# Nanobody substitutions against an actinomycete carrier domain-containing protein

Target, a carrier domain-containing protein from Actinomycetes: MSENDRVLVDALTDLVRRTAYQICGEQPGVPQPEQLSDLDSFSVVQVLLELEKSTELMLLEELGSFRGSTFEELAENIVEIARDRNATPELAGRVRDLASSDQAPSA

Starting nanobody (VHH), with sequential rather than antibody-scheme numbering: QVQLVESGGGLVQAGGSLRLSCAASGFTGGISVMYWYRQAPGKEREWVAAISTRTGATEYADSVKGRFTISRDNAKNTVYLQMNSLKPEDTAVYYCYVFFDGNYWGQGTQVTVSA

The two are predicted to dock like this:
């Protein structure tokens, strides 16, 4: 495994967590999750759909058997899907491009 | 309150060195990756380097490999960018960035490399 994959997994972990926070934050009375398994099944589907947009991977299709409980475990599986398609450089670029989309709260 | 504060920018002659710092504060929980981006006048912001705060793994844009080194001090939630062999094309505002529950940018620090 290349050094790029280690940074990529960690970056995807942050993306997964942020996405889970966003999905749960849109729901009245739903607390901020500490891990993926804190989400109900509807919220997990919404997280995966949002991640499909960000990663351009078919996550609902590919992750049907996923049983992990943590944001990192999901990130690891997403990177494995990209690796199986020889697409980790493209995935890394897309994750970095999210920063360039200028959703940043400016100083 | 969440903050990223860069420092260490300045004017330097080509071939010189600068060291940038980015101090992070107010984050409640682990930041997994910290990034440096830069933006030259009239250009889009571009990624420069990243470091995993969990493992220390690093990644660099091709344009800076071998010249720039990113490093960290987790006890201070601070990352550094050591910039050696600077070129005029490295002239830009350098931004620290974290991708947490939203996008967090520092105010930027100007680096100017004269020919």
């Amino acid at each position: 495994m290349s050094e790029n994959d280690r940074v990529l997994v960690d970056a995807l972990t942050d993306l997964v967590r942020r996405t889970a926070y966003q999905i749960c934050g849109e729901q009245p009375g739903v607390p901020q999750p500490e891990q993926l398994s804190d989400l109900d099944s509807f919220s997990v589907v919404q997280v995966l759909l949002e991640l499909e947009k960000s990663t351009e991977l078919m996550l609902l299709e590919e992750l049907g058997s996923f049983r992990g409980s943590t944001f990192e475990e999901l990130a690891e599986n997403i990177v494995e899907i990209a690796r199986d398609r020889n697409a980790t450089p493209e995935l890394a670029g897309r994750v970095r491009d999210l920063a360039s989309s200028d959703q940043a709260p400016s100083a | 309150q969440v903050q990223l504060v860069e420092s260490g920018g300045g004017l330097v002659q080509a071939g010189g060195s600068l060291r940038l710092s980015c101090a992070a504060s107010g984050f409640t929980g682990g930041i997994s990756v910290m990034y440096w981006y830069r933006q030259a006048p009239g250009k889009e912001r571009e990624w420069v380097a990243a470091i995993s705060t969990r493992t220390g793994a690093t990644e660099y844009a091709d344009s800076v490999k071998g010249r720039f080194t990113i490093s960290r001090d987790n006890a201070k939630n601070t990352v550094y960018l050591q910039m050696n062999s600077l070129k005029p094309e490295d002239t830009a505002v350098y931004y620290c960035y974290v991708f947490f529950d939203g996008n967090y940018w520092g105010q930027g620090t100007q680096v100017t490399v004269s020919a």

All structures here are computed, and effects on binding are judged from those predicted complexes rather than measured.

## CDR2 and its neighbouring loops

The thing to know about R54G is that it leaves the predicted interaction with the target essentially unchanged. In the starting design, R54 in the binder's CDR2 forms salt bridges with target D10 and E72. Glycine has no side chain and makes no lasting contact. These charge pairs appear dispensable, perhaps because the cost of shedding water offsets their attraction. The starting design remains the current lead.

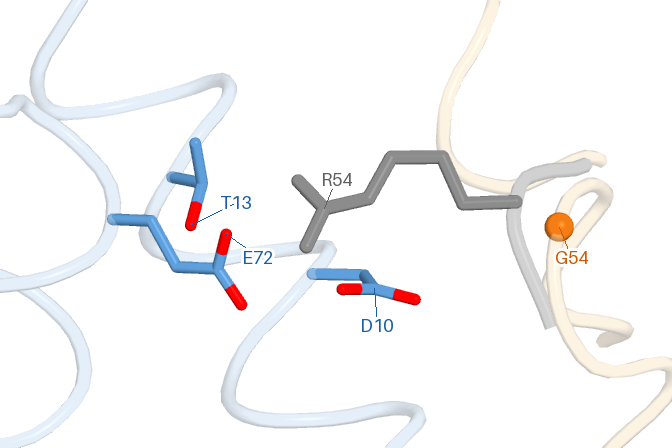
R54G near target D10, T13 and E72, with the old side chain gray, the new one orange and target residues blue. Each close-up shows one of several predicted models, with close polar atoms joined by dashes; the text counts only contacts that most of the models share.

Predicted binding under Y35R, S52D and F99I together is severely impaired. In the current lead, binder Y35 (CDR1) grazes target A11, S52 (CDR2) hydrogen-bonds to and rests against target D10, and F99 (CDR3) lies against target D14, L15 and R18. The variant cannot be placed reliably, so its contacts are unknown. An aspartate beside D10 could be repelled, but this design cannot separate the three substitutions. None is kept.

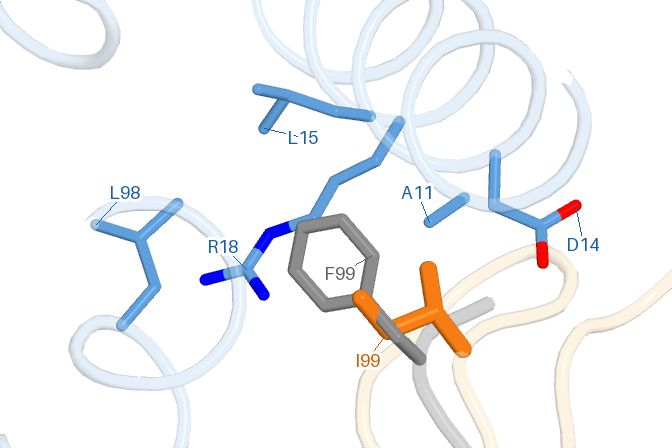
F99I, with the variant overlaid on the earlier design's pose, beside target A11, D14, L15, R18 and L98.

S52T, F100Y and G102N on the binder: predicted binding rises relative to the current lead. T52 gives up serine's hydrogen bond to target D10 and instead fits against target R6, V7 and D10. Its added methyl group plausibly suits the nonpolar surface around V7. In CDR3, Y100 brushes target R17 and R18 as phenylalanine did, and now Y21 too, while N102, like the glycine before it, only skims R18. Position 52 shows the clearest change in contacts, but the gain belongs to the group. All three carry forward as the current lead.

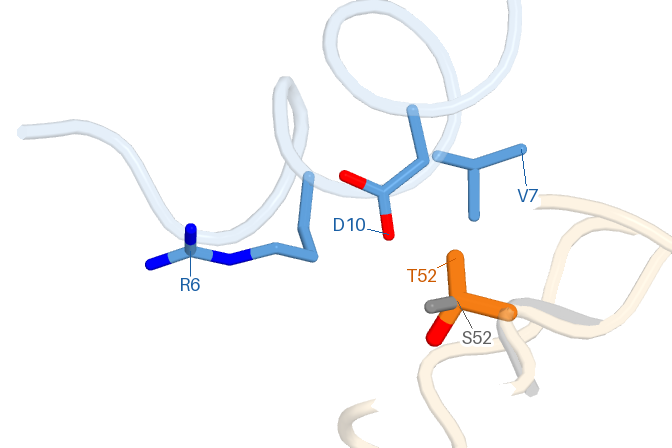
S52T with target R6, V7 and D10.

Judged against the current lead, Y35H, A50Y and D101P together confer greatly diminished predicted binding. The original residues make only glancing contacts: binder Y35 with target A11, A50 with target V7, and D101 with target R18 and Y21. The model finds no dependable placement for the variant. Tyrosine may crowd the space that alanine occupies, and proline may distort CDR3, but neither idea is tested alone. The current lead stands.

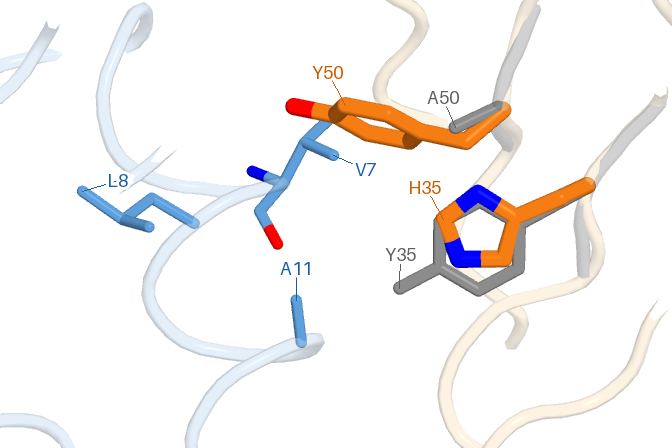
Y35H and A50Y, with the variant overlaid on the earlier design's pose, beside target V7, L8 and A11.

## CDR3 and CDR1 around target D14, R17 and R18

The binder bearing F99W is predicted to stick to the target less well than the current lead. Binder F99 sits against target D14, L15 and R18. Tryptophan keeps L15 and R18, leaves D14 and reaches target L98 and A99, while framework W105 of the binder loses its own contact with A99. The larger ring seems to intrude on a neighbour's space, so its extra reach comes at a cost. F99W is dropped.

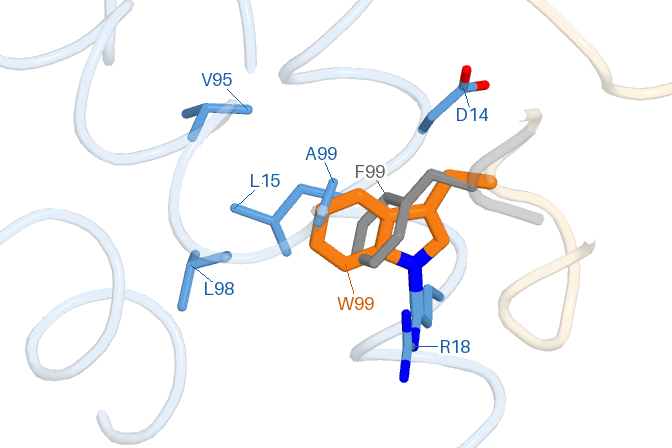
F99W among target D14, L15, R18, V95, L98 and A99.

The thing to know about I31V is that it strengthens the predicted interaction. This CDR1 side chain hardly meets the target: isoleucine grazes target D14, and valine grazes D14 and R17. The more telling change is in CDR3, where the backbones of binder F99 and Y100 gain hydrogen bonds to target R17. Trimming one carbon may let the loops settle more favorably against the helix, an indirect effect. I31V joins the current lead.

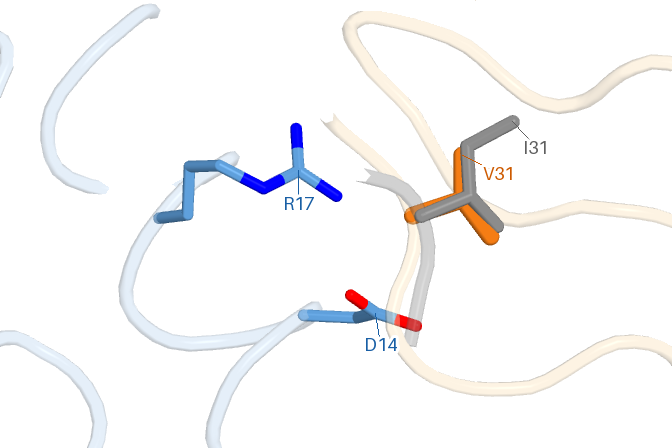
I31V beside target D14 and R17.

Modelled binding under N103M is impaired. N103, in the binder's CDR3, hydrogen-bonds to target R18 and D102 and rests against D102. Methionine cannot reproduce that polar pairing and lies instead against target L98, A99 and Q103. The backbone hydrogen bond from binder F99 to target R17 also disappears. In this setting, the new packing apparently fails to make up for what is lost, and N103 stays.

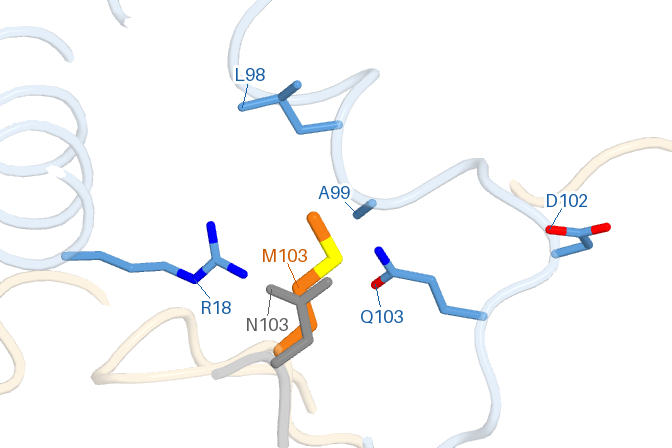
N103M with target R18, L98, A99, D102 and Q103.

G30P, R54G and N103D on the binder: predicted binding is about level with the current lead. In CDR1, position 30 goes from a light touch on target R17 to packing against it and hydrogen-bonding through the backbone. Removing binder R54 costs a salt bridge with target E72 but also takes a positive charge away from target R6. Binder D103 replaces asparagine's contacts with a salt bridge to target R18. Meanwhile, binder F99 and Y100 lose their backbone hydrogen bonds to R17, and Y100 no longer packs there. Gains and losses may cancel, and none of the three is retained.

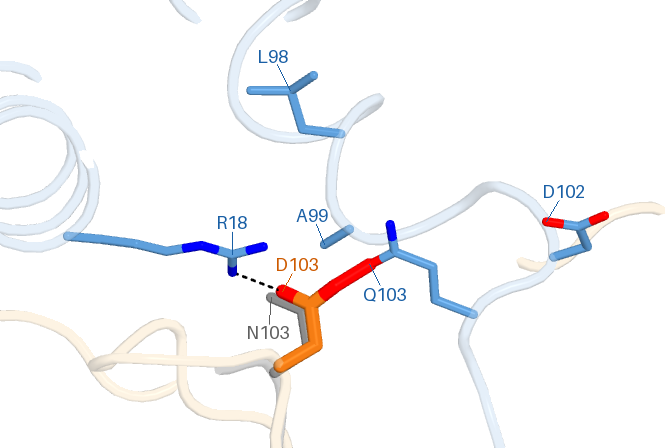
N103D with target R18, L98, A99, D102 and Q103.

## CDR2 along target R6, V7 and D10

Judged against the current lead, T52N confers sharply diminished predicted binding. Binder T52 nestles against target R6, V7 and D10, whereas the asparagine variant yields no trustworthy pose. As the only substitution, it identifies position 52 as sensitive. Serine and threonine are both accommodated here, so the site probably needs a short side chain and suits a longer, polar amide poorly. T52 stays.

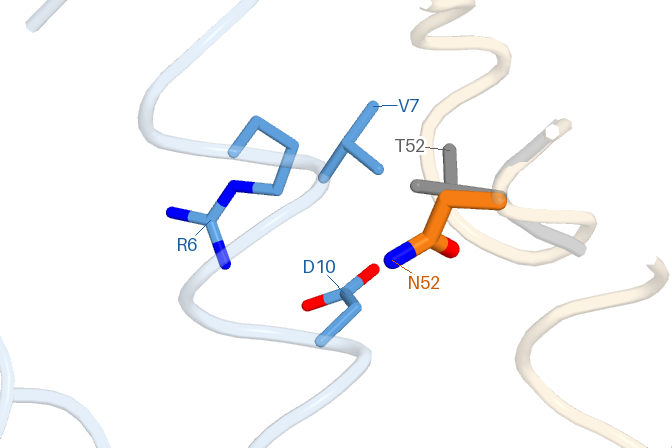
T52N, with the variant overlaid on the earlier design's pose, beside target R6, V7 and D10.

The binder bearing E59L is expected to stick to the target far less well than the current lead. Binder E59, in CDR2, lies against target V7. Leucine keeps that contact and adds target N4, so the immediate contacts do not explain the drop. One possibility is electrostatic: E59 forms a salt bridge with target R96 in the starting design, though not evidently in the current lead, and leucine removes that negative charge. E59 is retained.

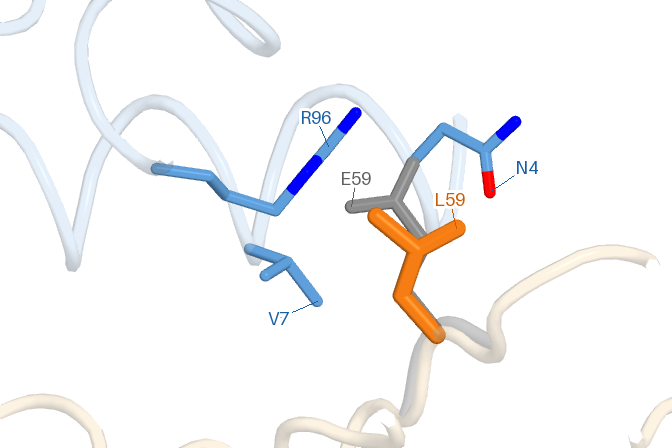
E59L near target N4, V7 and R96.

The thing to know about V33T, T52L and R54K together is that they greatly weaken the predicted interaction. Binder V33, in CDR1, packs against target D10 and A11, and its backbone hydrogen-bonds to target D14. Binder T52 covers target R6, V7 and D10, and R54 pairs with target E72 while sitting near the like-charged R6. The variant's position on the target is too uncertain to assign new contacts. A bulky leucine at 52 would fit the size limit suggested by T52N, but the other substitutions may contribute. All three are discarded.

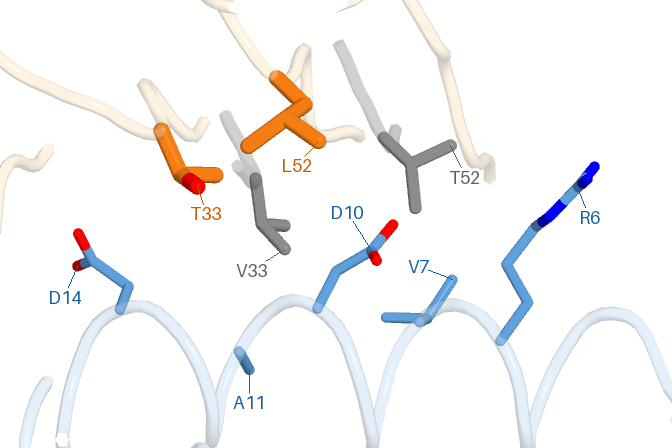
V33T and T52L with target R6, V7, D10, A11 and D14.

## CDR3 and CDR1 over target D14 and R18

Predicted binding under F99I alone is greatly improved. Binder F99 contacts target D14, L15 and R18, with a backbone hydrogen bond to target R17. Isoleucine keeps only the packing against D14 and R18, and binder Y100 stops packing against R17. These losses do not explain the gain. Taken with F99W, the result suggests limited room, where a compact aliphatic side chain fits better than a ring. F99I also belonged to the unfavorable design with Y35R and S52D, so those partners, or the earlier background, probably account for that result. I99 enters the current lead.

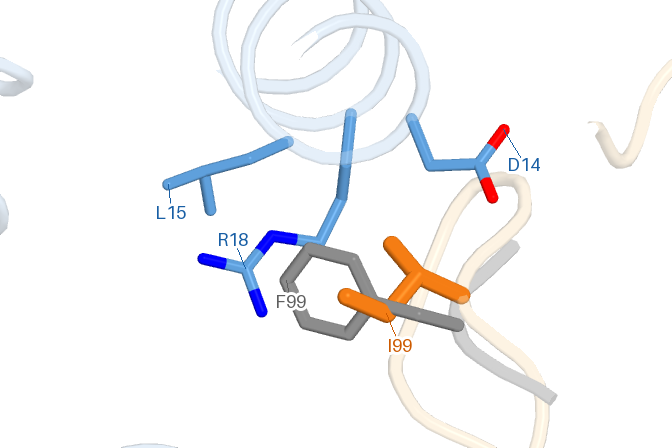
F99I against target D14, L15 and R18.

S32L on the binder: predicted binding is roughly flat against the current lead. S32, in CDR1, rests on target D10 and hydrogen-bonds to target D14 through both side chain and backbone. Leucine retains the backbone bond and the D10 contact, trading the hydroxyl's bond for packing against target T13 and D14. The exchange appears even, and S32 stays.

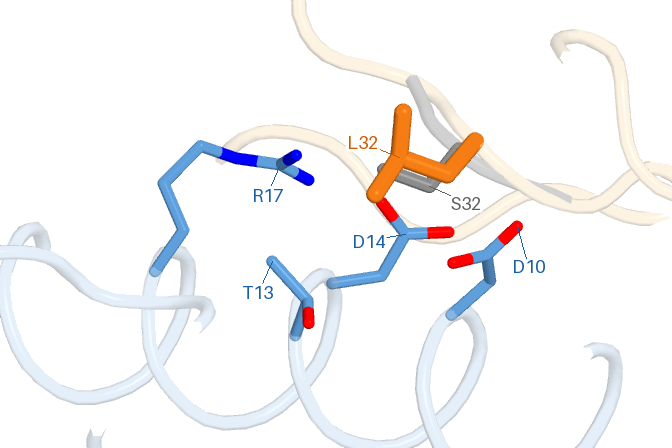
S32L beside target D10, T13, D14 and R17.

Judged against the current lead, which now carries I99, N103M confers no appreciable change in predicted binding. Binder N103 again gives up its hydrogen bonds to target R18 and D102, but this time methionine lies against R18. The same substitution was unfavorable alongside binder F99, so its cost seems to depend on the rest of CDR3. With nothing gained, N103 remains.

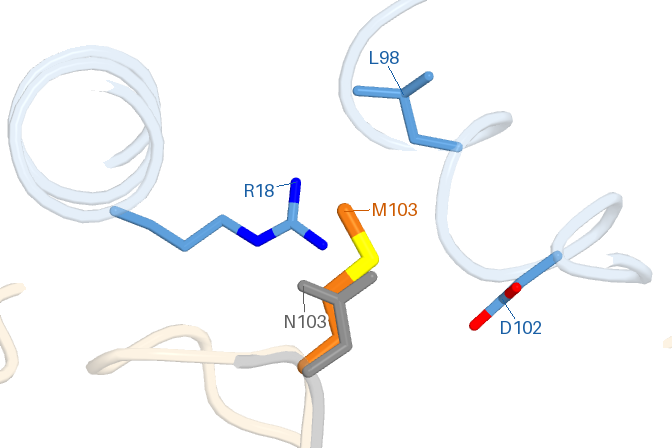
N103M with target R18, L98 and D102.

## CDR2 and CDR3 on the flanks of the site

The binder bearing A57P is predicted to stick to the target about as well as the current lead. In CDR2, proline preserves alanine's contact with target R6 and adds target E3. Binder T55 picks up packing against R6 and a hydrogen bond to target D10, while binder T52 loses touch with R6. The loop seems to redistribute its contacts without net benefit, and A57P is not kept.

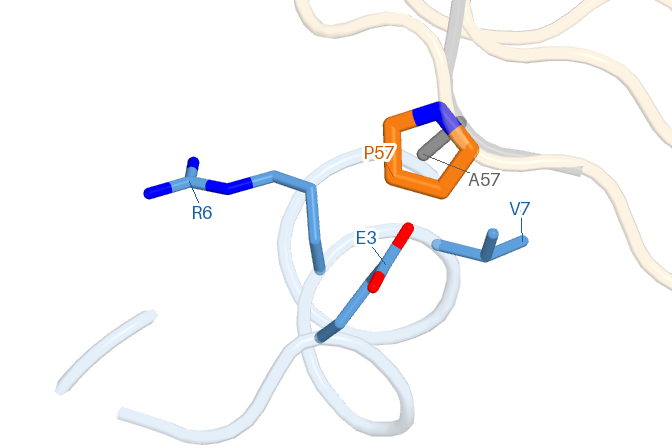
A57P near target E3, R6 and V7.

The thing to know about T55S, Y97L and I99R together is that they weaken the predicted interaction severely. Binder position 55 only skims target R6, before and after. In CDR3, Y97 packs against target A99, which leucine scarcely reaches. Binder R99 abandons isoleucine's packing against target D14 and R18. Instead, it touches target A99 and hydrogen-bonds to the backbone of target V95, while its own backbone bonds to target R17. Binder R45 also loses its backbone hydrogen bond to target S100. A long, positive side chain near R18 and the missing aromatic ring are both plausible causes, but they cannot be separated here. The current lead is unchanged.

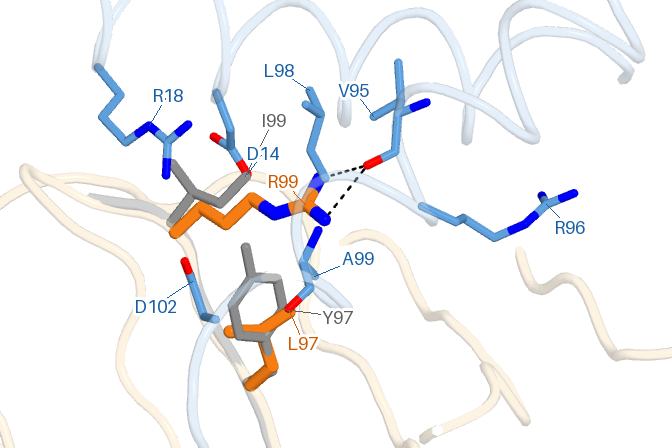
I99R and Y97L among target D14, R18, V95, R96, L98, A99 and D102.

## The whole interface

The best design overall carries I31V, S52T, F99I, F100Y and G102N. Its predicted binding is far better than that of the starting design, and its interface is modelled with confidence.

Final sequence: QVQLVESGGGLVQAGGSLRLSCAASGFTGGVSVMYWYRQAPGKEREWVAAITTRTGATEYADSVKGRFTISRDNAKNTVYLQMNSLKPEDTAVYYCYVIYDNNYWGQGTQVTVSA

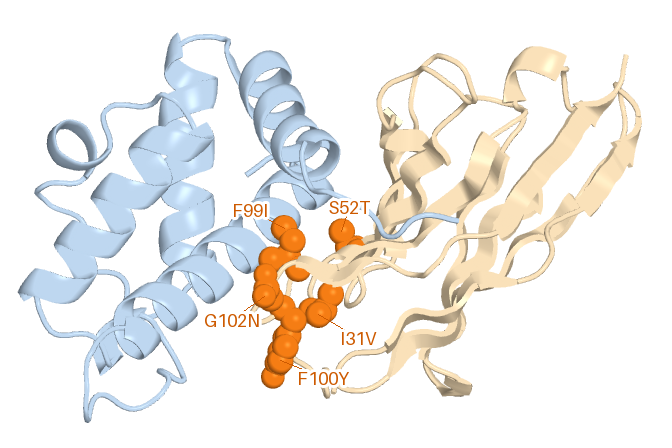
The final complex, with the target pale blue, the binder pale orange and side chains that differ from the start as orange spheres.

The predictions favor a binder that fits closely along the target helix from R6 to Y21 while also covering R96 to P105. On the first surface, binder T52 meets target R6, V7 and D10, the backbones of binder G30, S32 and V33 hydrogen-bond to target R17 or D14, and binder I99 packs against target D14 and R18. On the second, binder Y37, W47, Y97 and W105 supply aromatic contacts around target R96 and A99, and binder E59 pairs with R96.

The clearest predicted preferences are for compact side chains: isoleucine at binder position 99, valine at 31 and a short residue such as threonine at 52. Glutamate is favored over leucine at 59. Asparagine at 103 links target R18 and D102, though the need for it depends on context. Binder positions 32, 54 and 57 tolerate the replacements tried.

The predictions argue against tryptophan at 99, asparagine at 52 and leucine at 59. Changes at 33, 35, 50, 55, 97 and 101, and arginine at 99, appear only in unfavorable combinations, so their individual effects remain open. Overall, the models favor a close fit over extra bulk or added contacts.